Replacements in a minibinder against S-adenosylmethionine decarboxylase proenzyme

The target was S-adenosylmethionine decarboxylase proenzyme from Thermoprotei, the precursor of an enzyme of polyamine synthesis.

Target sequence: MTGKNRGVRGGGVGRHLIVEMFECDPIALDSIETIRTALLDSAVASNSTVVSFDFYRFKPHGVSGYVLVAESHISIHTWPEYGYAAIDVFTCGEHTDPWKGLDVLKDRLKAKKMTVLEIVRGVGIENYEGYWIPPEKRREEAVVATTP

The site ran along the target's strand from K112 to V120, flanked by helix residues W99, K106 and N127 and an arginine-bearing N-terminal loop. The binder had 94 residues.

Starting binder: GPKKMYLTSIKRLYVYDPEIDPVPRPVQVIAKAQSDEGEIVTLTINVDDDLNPTIVIKPDDGDDEDALAGAKEAFKPIIDELRADIEENKKLRQ

In silico complex, binder last:
């Protein structure tokens, strides 16, 4: 997979990978246990912090699931009958690398080919600095006078 | 002089085919920059299988040379990053 830190990113709060995986292992794609462990390991590999998760296996086949991380999320939907998985890996903060998380998924699902659309999220939001001032920040002098 | 332009969108497309790719290769970058007056300029980079980029920078409407010049400045870090990705891919192919 591509390495860390690709130079100047042009702003943003996070990287969102929209992924098509092709020619995956159908047994892996239809295994809720495999999918759950792969997404949890992907979250760890991306240097993110797991908050919650849930997974569901459909009749007659296919698995959907997500892992919520403090830094955003990872989700998957599988079509074992086509050897196909639709995945998104979204992590915020400079300490995370969603590409490392994706590499775990590629290896666990044994995807032969994939496409990745990387969307930088929050490009230009610094132009909205001051749009909302949290009450505690706006009132720190007044809060000092009223704090128990 | 060049207008002040700020980035509003950055999207990068990669493909991976292990027959030819040691790591995912960039194939497209689409980015947008906008002025305070609402002028939008789009960067489109397409990268072929031999890793040769074609770079197009074009105003979405009209032909505003000051917006174009400003957008080229805003897009430079994005273009530099793509070139670094291409150089890394070329090295890994050797």
């Amino acid at each position: 997979m591509t390495g860390k830190n690709r130079g100047v990113r042009g702003g943003g709060v996070g990287r969102h990978l929209i992924v098509e995986m092709f020619e995956c292992d159908p047994i892996a794609l239809d295994s809720i246990e495999t999918i759950r462990t792969a997404l949890l390991d992907s979250a760890v590999a991306s240097n993110s912090t797991v908050v919650s998760f849930d997974f569901y296996r459909f009749k007659p086949h296919g698995v959907s699931g997500y892992v919520l991380v403090a830094e955003s999320h990872i989700s998957i939907h599988t079509w074992p009958e086509y050897g196909y998985a639709a995945i998104d890996v979204f992590t915020c903060g400079e300490h995370t690398d969603p590409w490392k998380g994706l590499d775990v998924l590629k290896d666990r699902l044994k995807a032969k080919k994939m496409t990745v659309l990387e969307i930088v999220r929050g490009v230009g939001i610094e132009n909205y600095e001051g749009y909302w001032i949290p009450p505690e920040k706006r009132r720190e002098e007044a809060v000092v006078a009223t704090t128990p | 002089g060049p207008k002040k332009m700020y980035l509003t969108s950055i999207k990068r497309l990669y493909v991976y085919d292990p027959e030819i790719d040691p790591v995912p290769r960039p194939v497209q970058v689409i980015a947008k920059a906008q002025s305070d007056e609402g002028e939008i300029v789009t960067l489109t980079i397409n990268v072929d299988d031999d890793l040769n980029p074609t770079i197009v920078i074009k105003p979405d409407d009209g032909d505003d040379e000051d917006a174009l010049a400003g957008a080229k400045e805003a897009f430079k870090p994005i273009i530099d990053e793509l070139r670094a990705d291409i150089e890394e891919n070329k090295k890994l192919r050797q």

The binder's first strand paired with the target's strand, and its first helix lay near that loop. All structures and effects on binding were computed, and none was tested experimentally. Each design was built on and compared with the working design, the best up to that point.

Y6->F/K11->Q, both in the binder's first strand, was predicted to bind better and became the working design. F6 rested against target N127 as the tyrosine had. Q11 settled onto target L117, which the lysine had only grazed, and binder R12 no longer sat close to the like-charged target R9. Better packing and less repulsion may have helped, though neither replacement was tried alone.

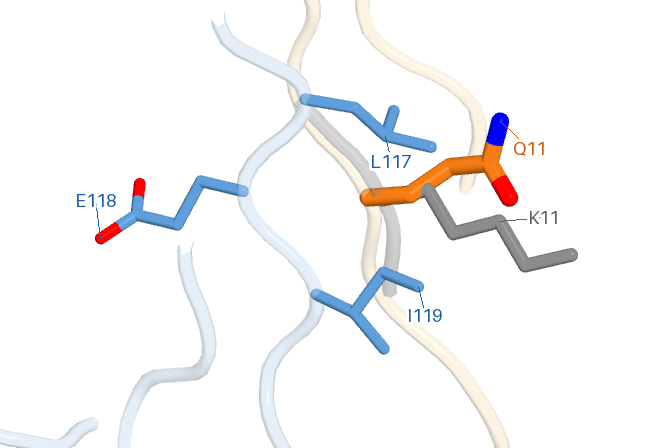
K11->Q near target L117, E118 and I119, with the old side chain gray, the new one orange and target residues blue. The close-ups each come from a single predicted structure, whose polar contacts are dashed; the text follows the consensus of the predictions, so the two can differ.

L7->F/V23->M seemed to diminish modeled affinity and was dropped. On the strand, F7 leaned on target V123, which the leucine had hardly reached. In the following loop, M23 met target M1 where the valine had met T2. These contacts did not explain the decline.

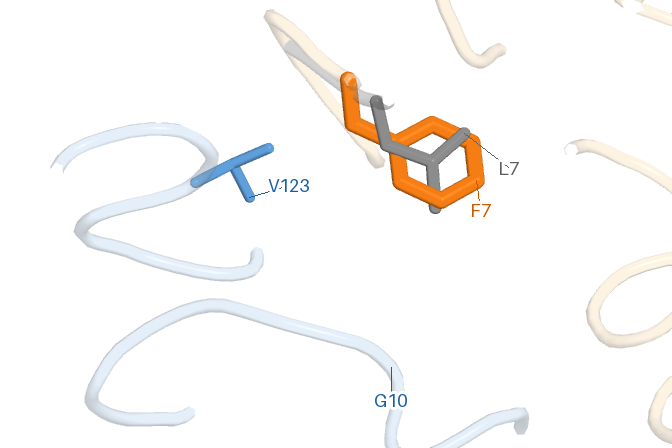
L7->F with target G10 and V123.

For F6->Y/T8->E, the predicted change in binding was negligible, and the pair was not kept. The restored tyrosine only brushed target N127, while strand position 8 stayed at the fringe of target V123 as either residue. Neither the ring's hydroxyl nor the added charge appeared to matter much.

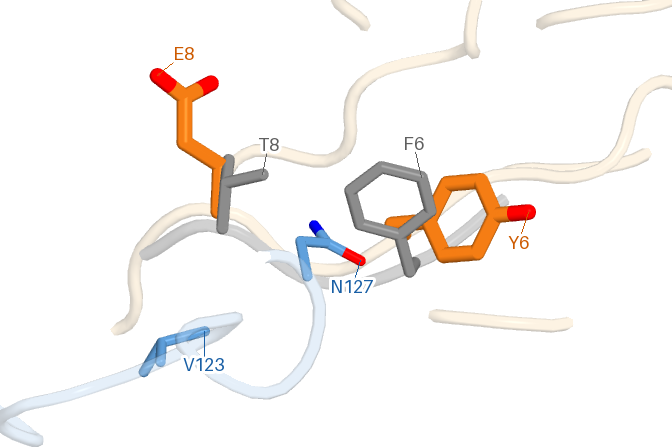
F6->Y/T8->E with target V123 and N127.

Y16->S/A84->D was called worse by the prediction and was set aside. At the strand's far end, S16 kept the backbone hydrogen bond and packing with target M114 but lost the tyrosine's contacts with K106 and K113. In the helix, D84 found no stable partner where alanine had grazed target R6. An aromatic ring can cover the aliphatic stems of lysines as serine cannot, a plausible cost, although D84 may have contributed.

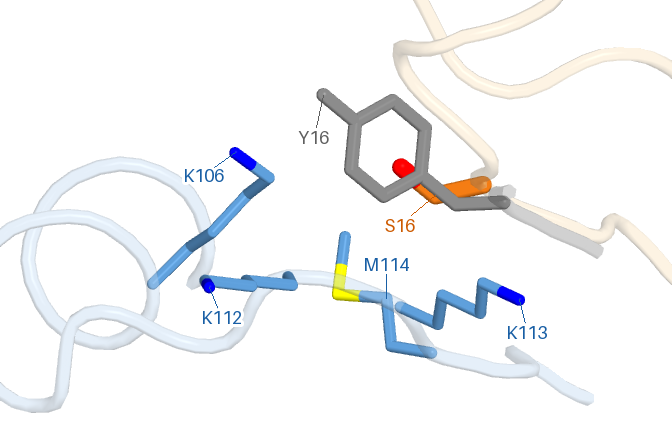
Y16->S with target K106, K112, K113 and M114.

D85->E appeared to enhance predicted affinity and was carried forward. In the working design, this helix aspartate had only skimmed target K4 and R6, whereas the glutamate formed a salt bridge with R9. The extra methylene probably helped the carboxylate reach into the basic loop.

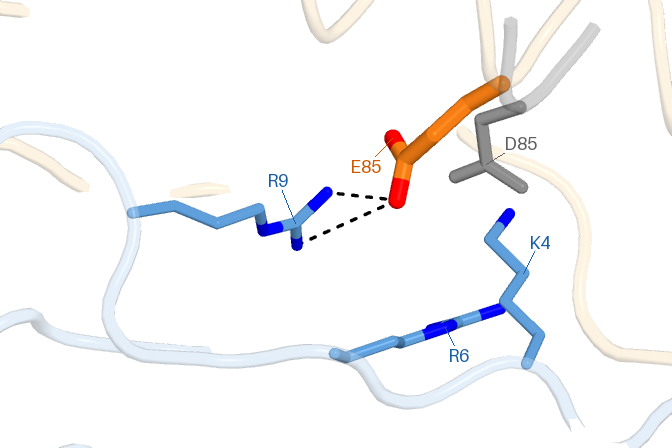
D85->E with target K4, R6 and R9.

The computed change for I10->A/Y14->H was a large decrease in binding, and the pair was discarded. Both strand positions kept their backbone hydrogen bonds, to target V120 and V116 respectively. A10 still touched V120 but lost the isoleucine's packing on target G10 and V123. H14 stayed against target W99 but lacked the tyrosine's hydrogen bond to R9. Strand pairing alone was evidently insufficient, and the lost hydrophobic bulk was a likely cause.

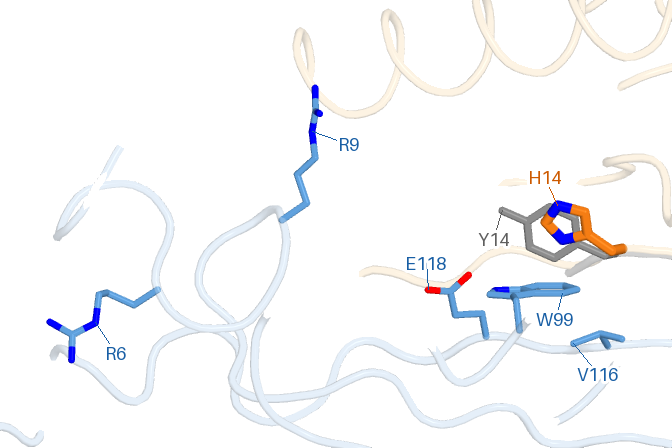
Y14->H with target R6, R9, W99, V116 and E118.

F6->D/L13->V came out far worse in the prediction and was also dropped. D6 scarcely reached target N127, where the ring had packed, and the shorter V13 withdrew from target L117. Further along, binder P18 gained contact with target K112 while binder Y16 lost K113. Both replacements removed nonpolar surface from the strand, which could explain the result, but their shares were not separable.

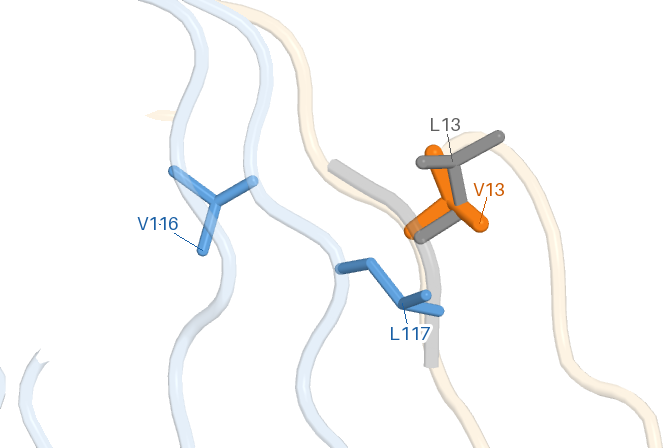
L13->V with target V116 and L117.

P18->S/E81->D seemed to strengthen modeled binding and entered the working design. The loop proline had barely met target K112, whereas S18 packed against it and hydrogen-bonded to its backbone, including through its own main chain. Serine has the amide hydrogen that proline lacks, so it may have extended the strand pairing. This came despite the loss of salt bridges from binder position 81 to target R9 and from binder D17 to target K113. D81, in the helix, merely brushed target G7 and V8, and its contribution was unresolved.

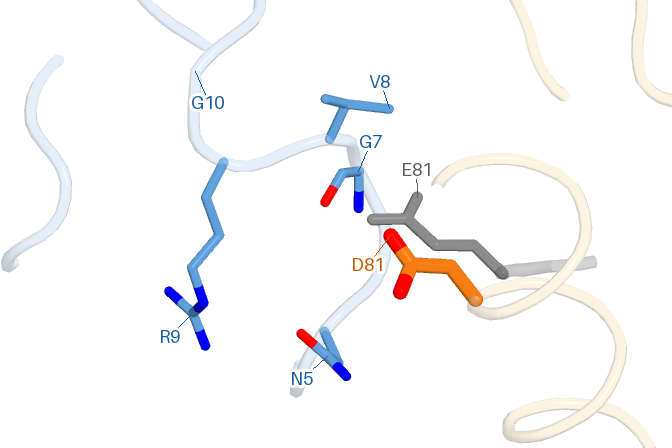
E81->D with target N5, G7, V8, R9 and G10.

L7->I produced no clear change in predicted binding and was not adopted. The branched isoleucine sat more closely on target V123, but neighboring binder F6 came away from target N127. One contact may simply have offset the other.

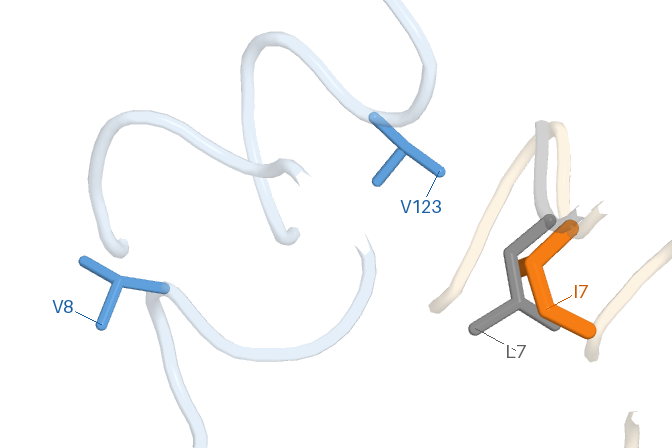
L7->I with target V8 and V123.

R12->W/V15->F was called about even by the model, so the working design stood. W12 exchanged the arginine's salt bridge with target E118 for packing on E118 and R6, keeping the backbone hydrogen bond. F15 lay against target T115, which valine had only grazed. Binder L7, I10 and Y14 also picked up contacts with target G10, R9 and K4 respectively. The added packing may only have compensated for the missing charge pair.

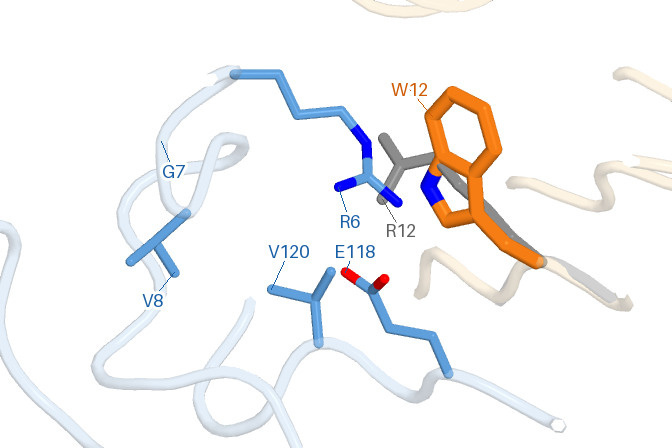
R12->W with target R6, G7, V8, E118 and V120.

P77->R appeared to leave predicted affinity intact and was not kept. Neither residue at this helix position made lasting contact with the target, which probably explained why so different a side chain mattered so little.

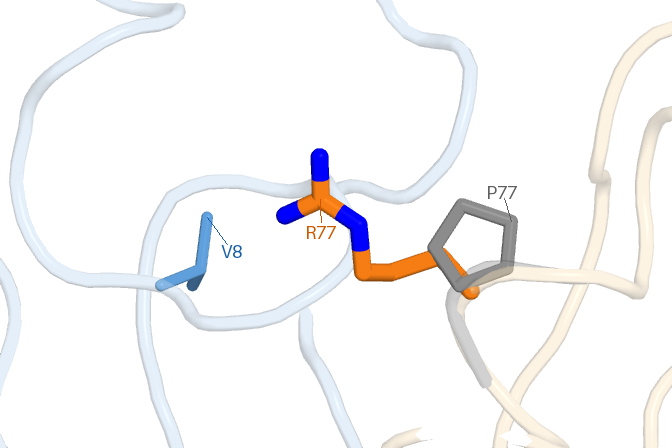
P77->R with target V8.

For Y16->W/E85->Q, the computed binding change was essentially nil, and neither was retained. W16 preserved the tyrosine's contacts with target K106, K112, K113 and M114 and added A111. By this stage binder E85 only skimmed target R6, and Q85 similarly skimmed R9. The earlier salt bridge had not persisted, perhaps explaining why the charge could be spared.

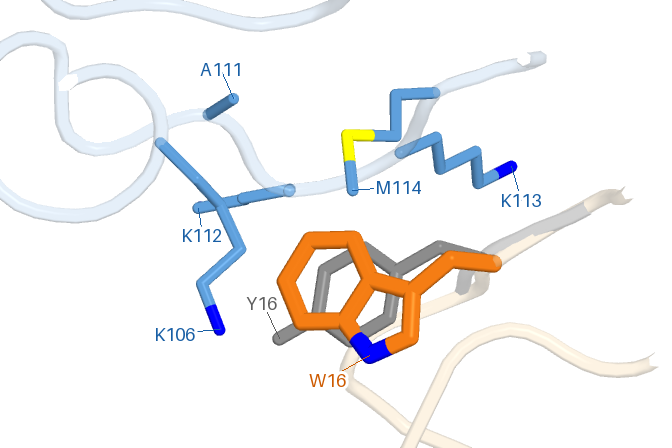
Y16->W with target K106, A111, K112, K113 and M114.

Y14->F made no real difference to the prediction and was left out. F14 kept both the packing on target W99 and the backbone hydrogen bond to V116. Elsewhere, binder R12 moved against target E118 and binder F6 slipped off N127. The hydroxyl looked dispensable, suggesting that the large loss with I10->A/Y14->H arose from the alanine or from histidine's smaller, more polar ring.

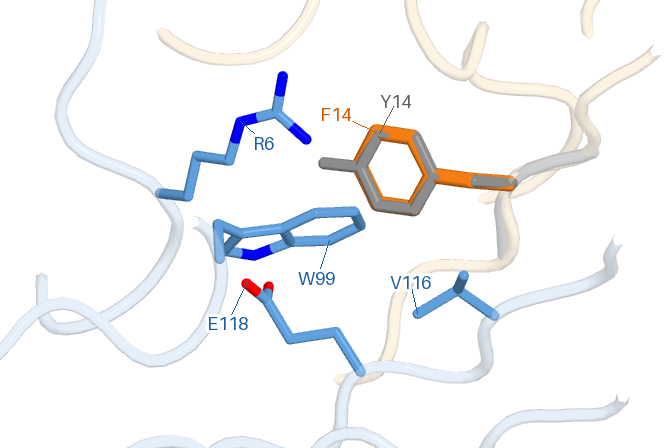
Y14->F with target R6, W99, V116 and E118.

R12->M seemed to preserve modeled affinity and was not taken forward. Methionine gave up the salt bridge to target E118, packed against E118 and R9, and kept the backbone hydrogen bond. As with tryptophan, a sizable uncharged side chain apparently could stand in for the charge pair.

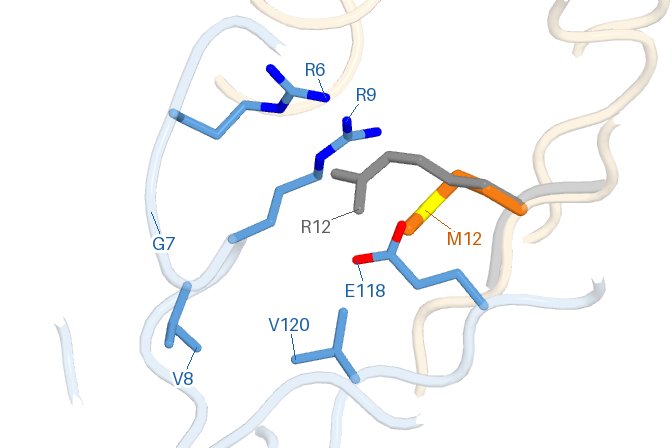
R12->M with target R6, G7, V8, R9, E118 and V120.

The predicted binding change for Y16->F/I78->V was again negligible, and the working design remained. F16 lost contact with target K113 but held K106, K112 and M114, including the backbone hydrogen bond. Helix position 78 stayed clear of the target as either residue. The ring at 16 seemed to matter more than its hydroxyl.

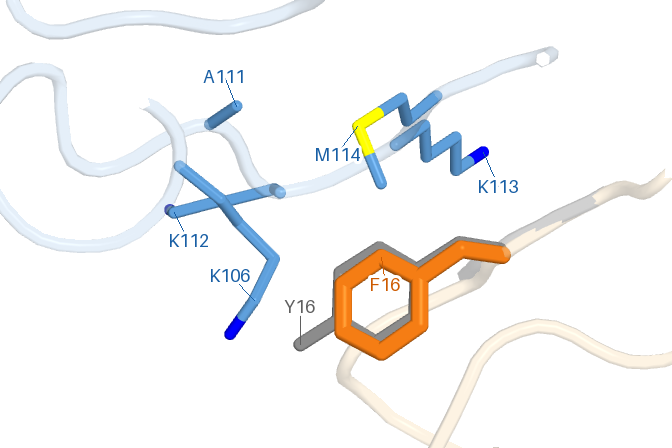
Y16->F with target K106, A111, K112, K113 and M114.

The best design overall carried Y6->F/K11->Q/P18->S/E81->D/D85->E. It was predicted to bind far better than the start, with a confidently modeled interface.

Final binder: GPKKMFLTSIQRLYVYDSEIDPVPRPVQVIAKAQSDEGEIVTLTINVDDDLNPTIVIKPDDGDDEDALAGAKEAFKPIIDDLRAEIEENKKLRQ

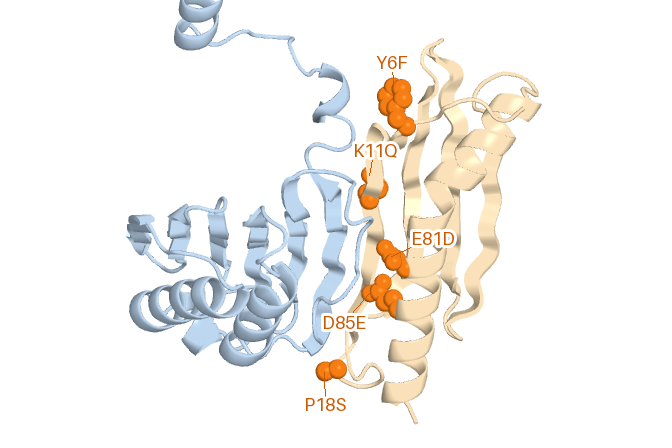
The final complex, with the target pale blue, the binder pale orange and side chains that differ from the start as orange spheres.

For this target, the predictions favored a binder strand whose positions 10, 12, 14, 16 and 18 paired by backbone hydrogen bonds with target V120, E118, V116, M114 and K112. They favored substantial hydrophobic side chains along it: isoleucine at 10 against target V120 and V123, leucine at 13 against L117, and phenylalanine or tyrosine at 6 by N127 and at 14 on W99. Position 16 accepted tyrosine, phenylalanine or tryptophan among the target's lysines, and position 12 accepted arginine, methionine or tryptophan. Glutamine at 11 and serine at 18 each arrived in a favorable pair. Glutamate at 85 was favored over aspartate, although its salt bridge did not last.

The predictions argued mainly against smaller or more polar side chains at positions 6, 10, 13, 14 and 16, though each such replacement was tried only with a partner. L7->F/V23->M was also disfavored. Extra bulk at 12, 15 or 16 and changes at 77 or 78 brought no predicted gain.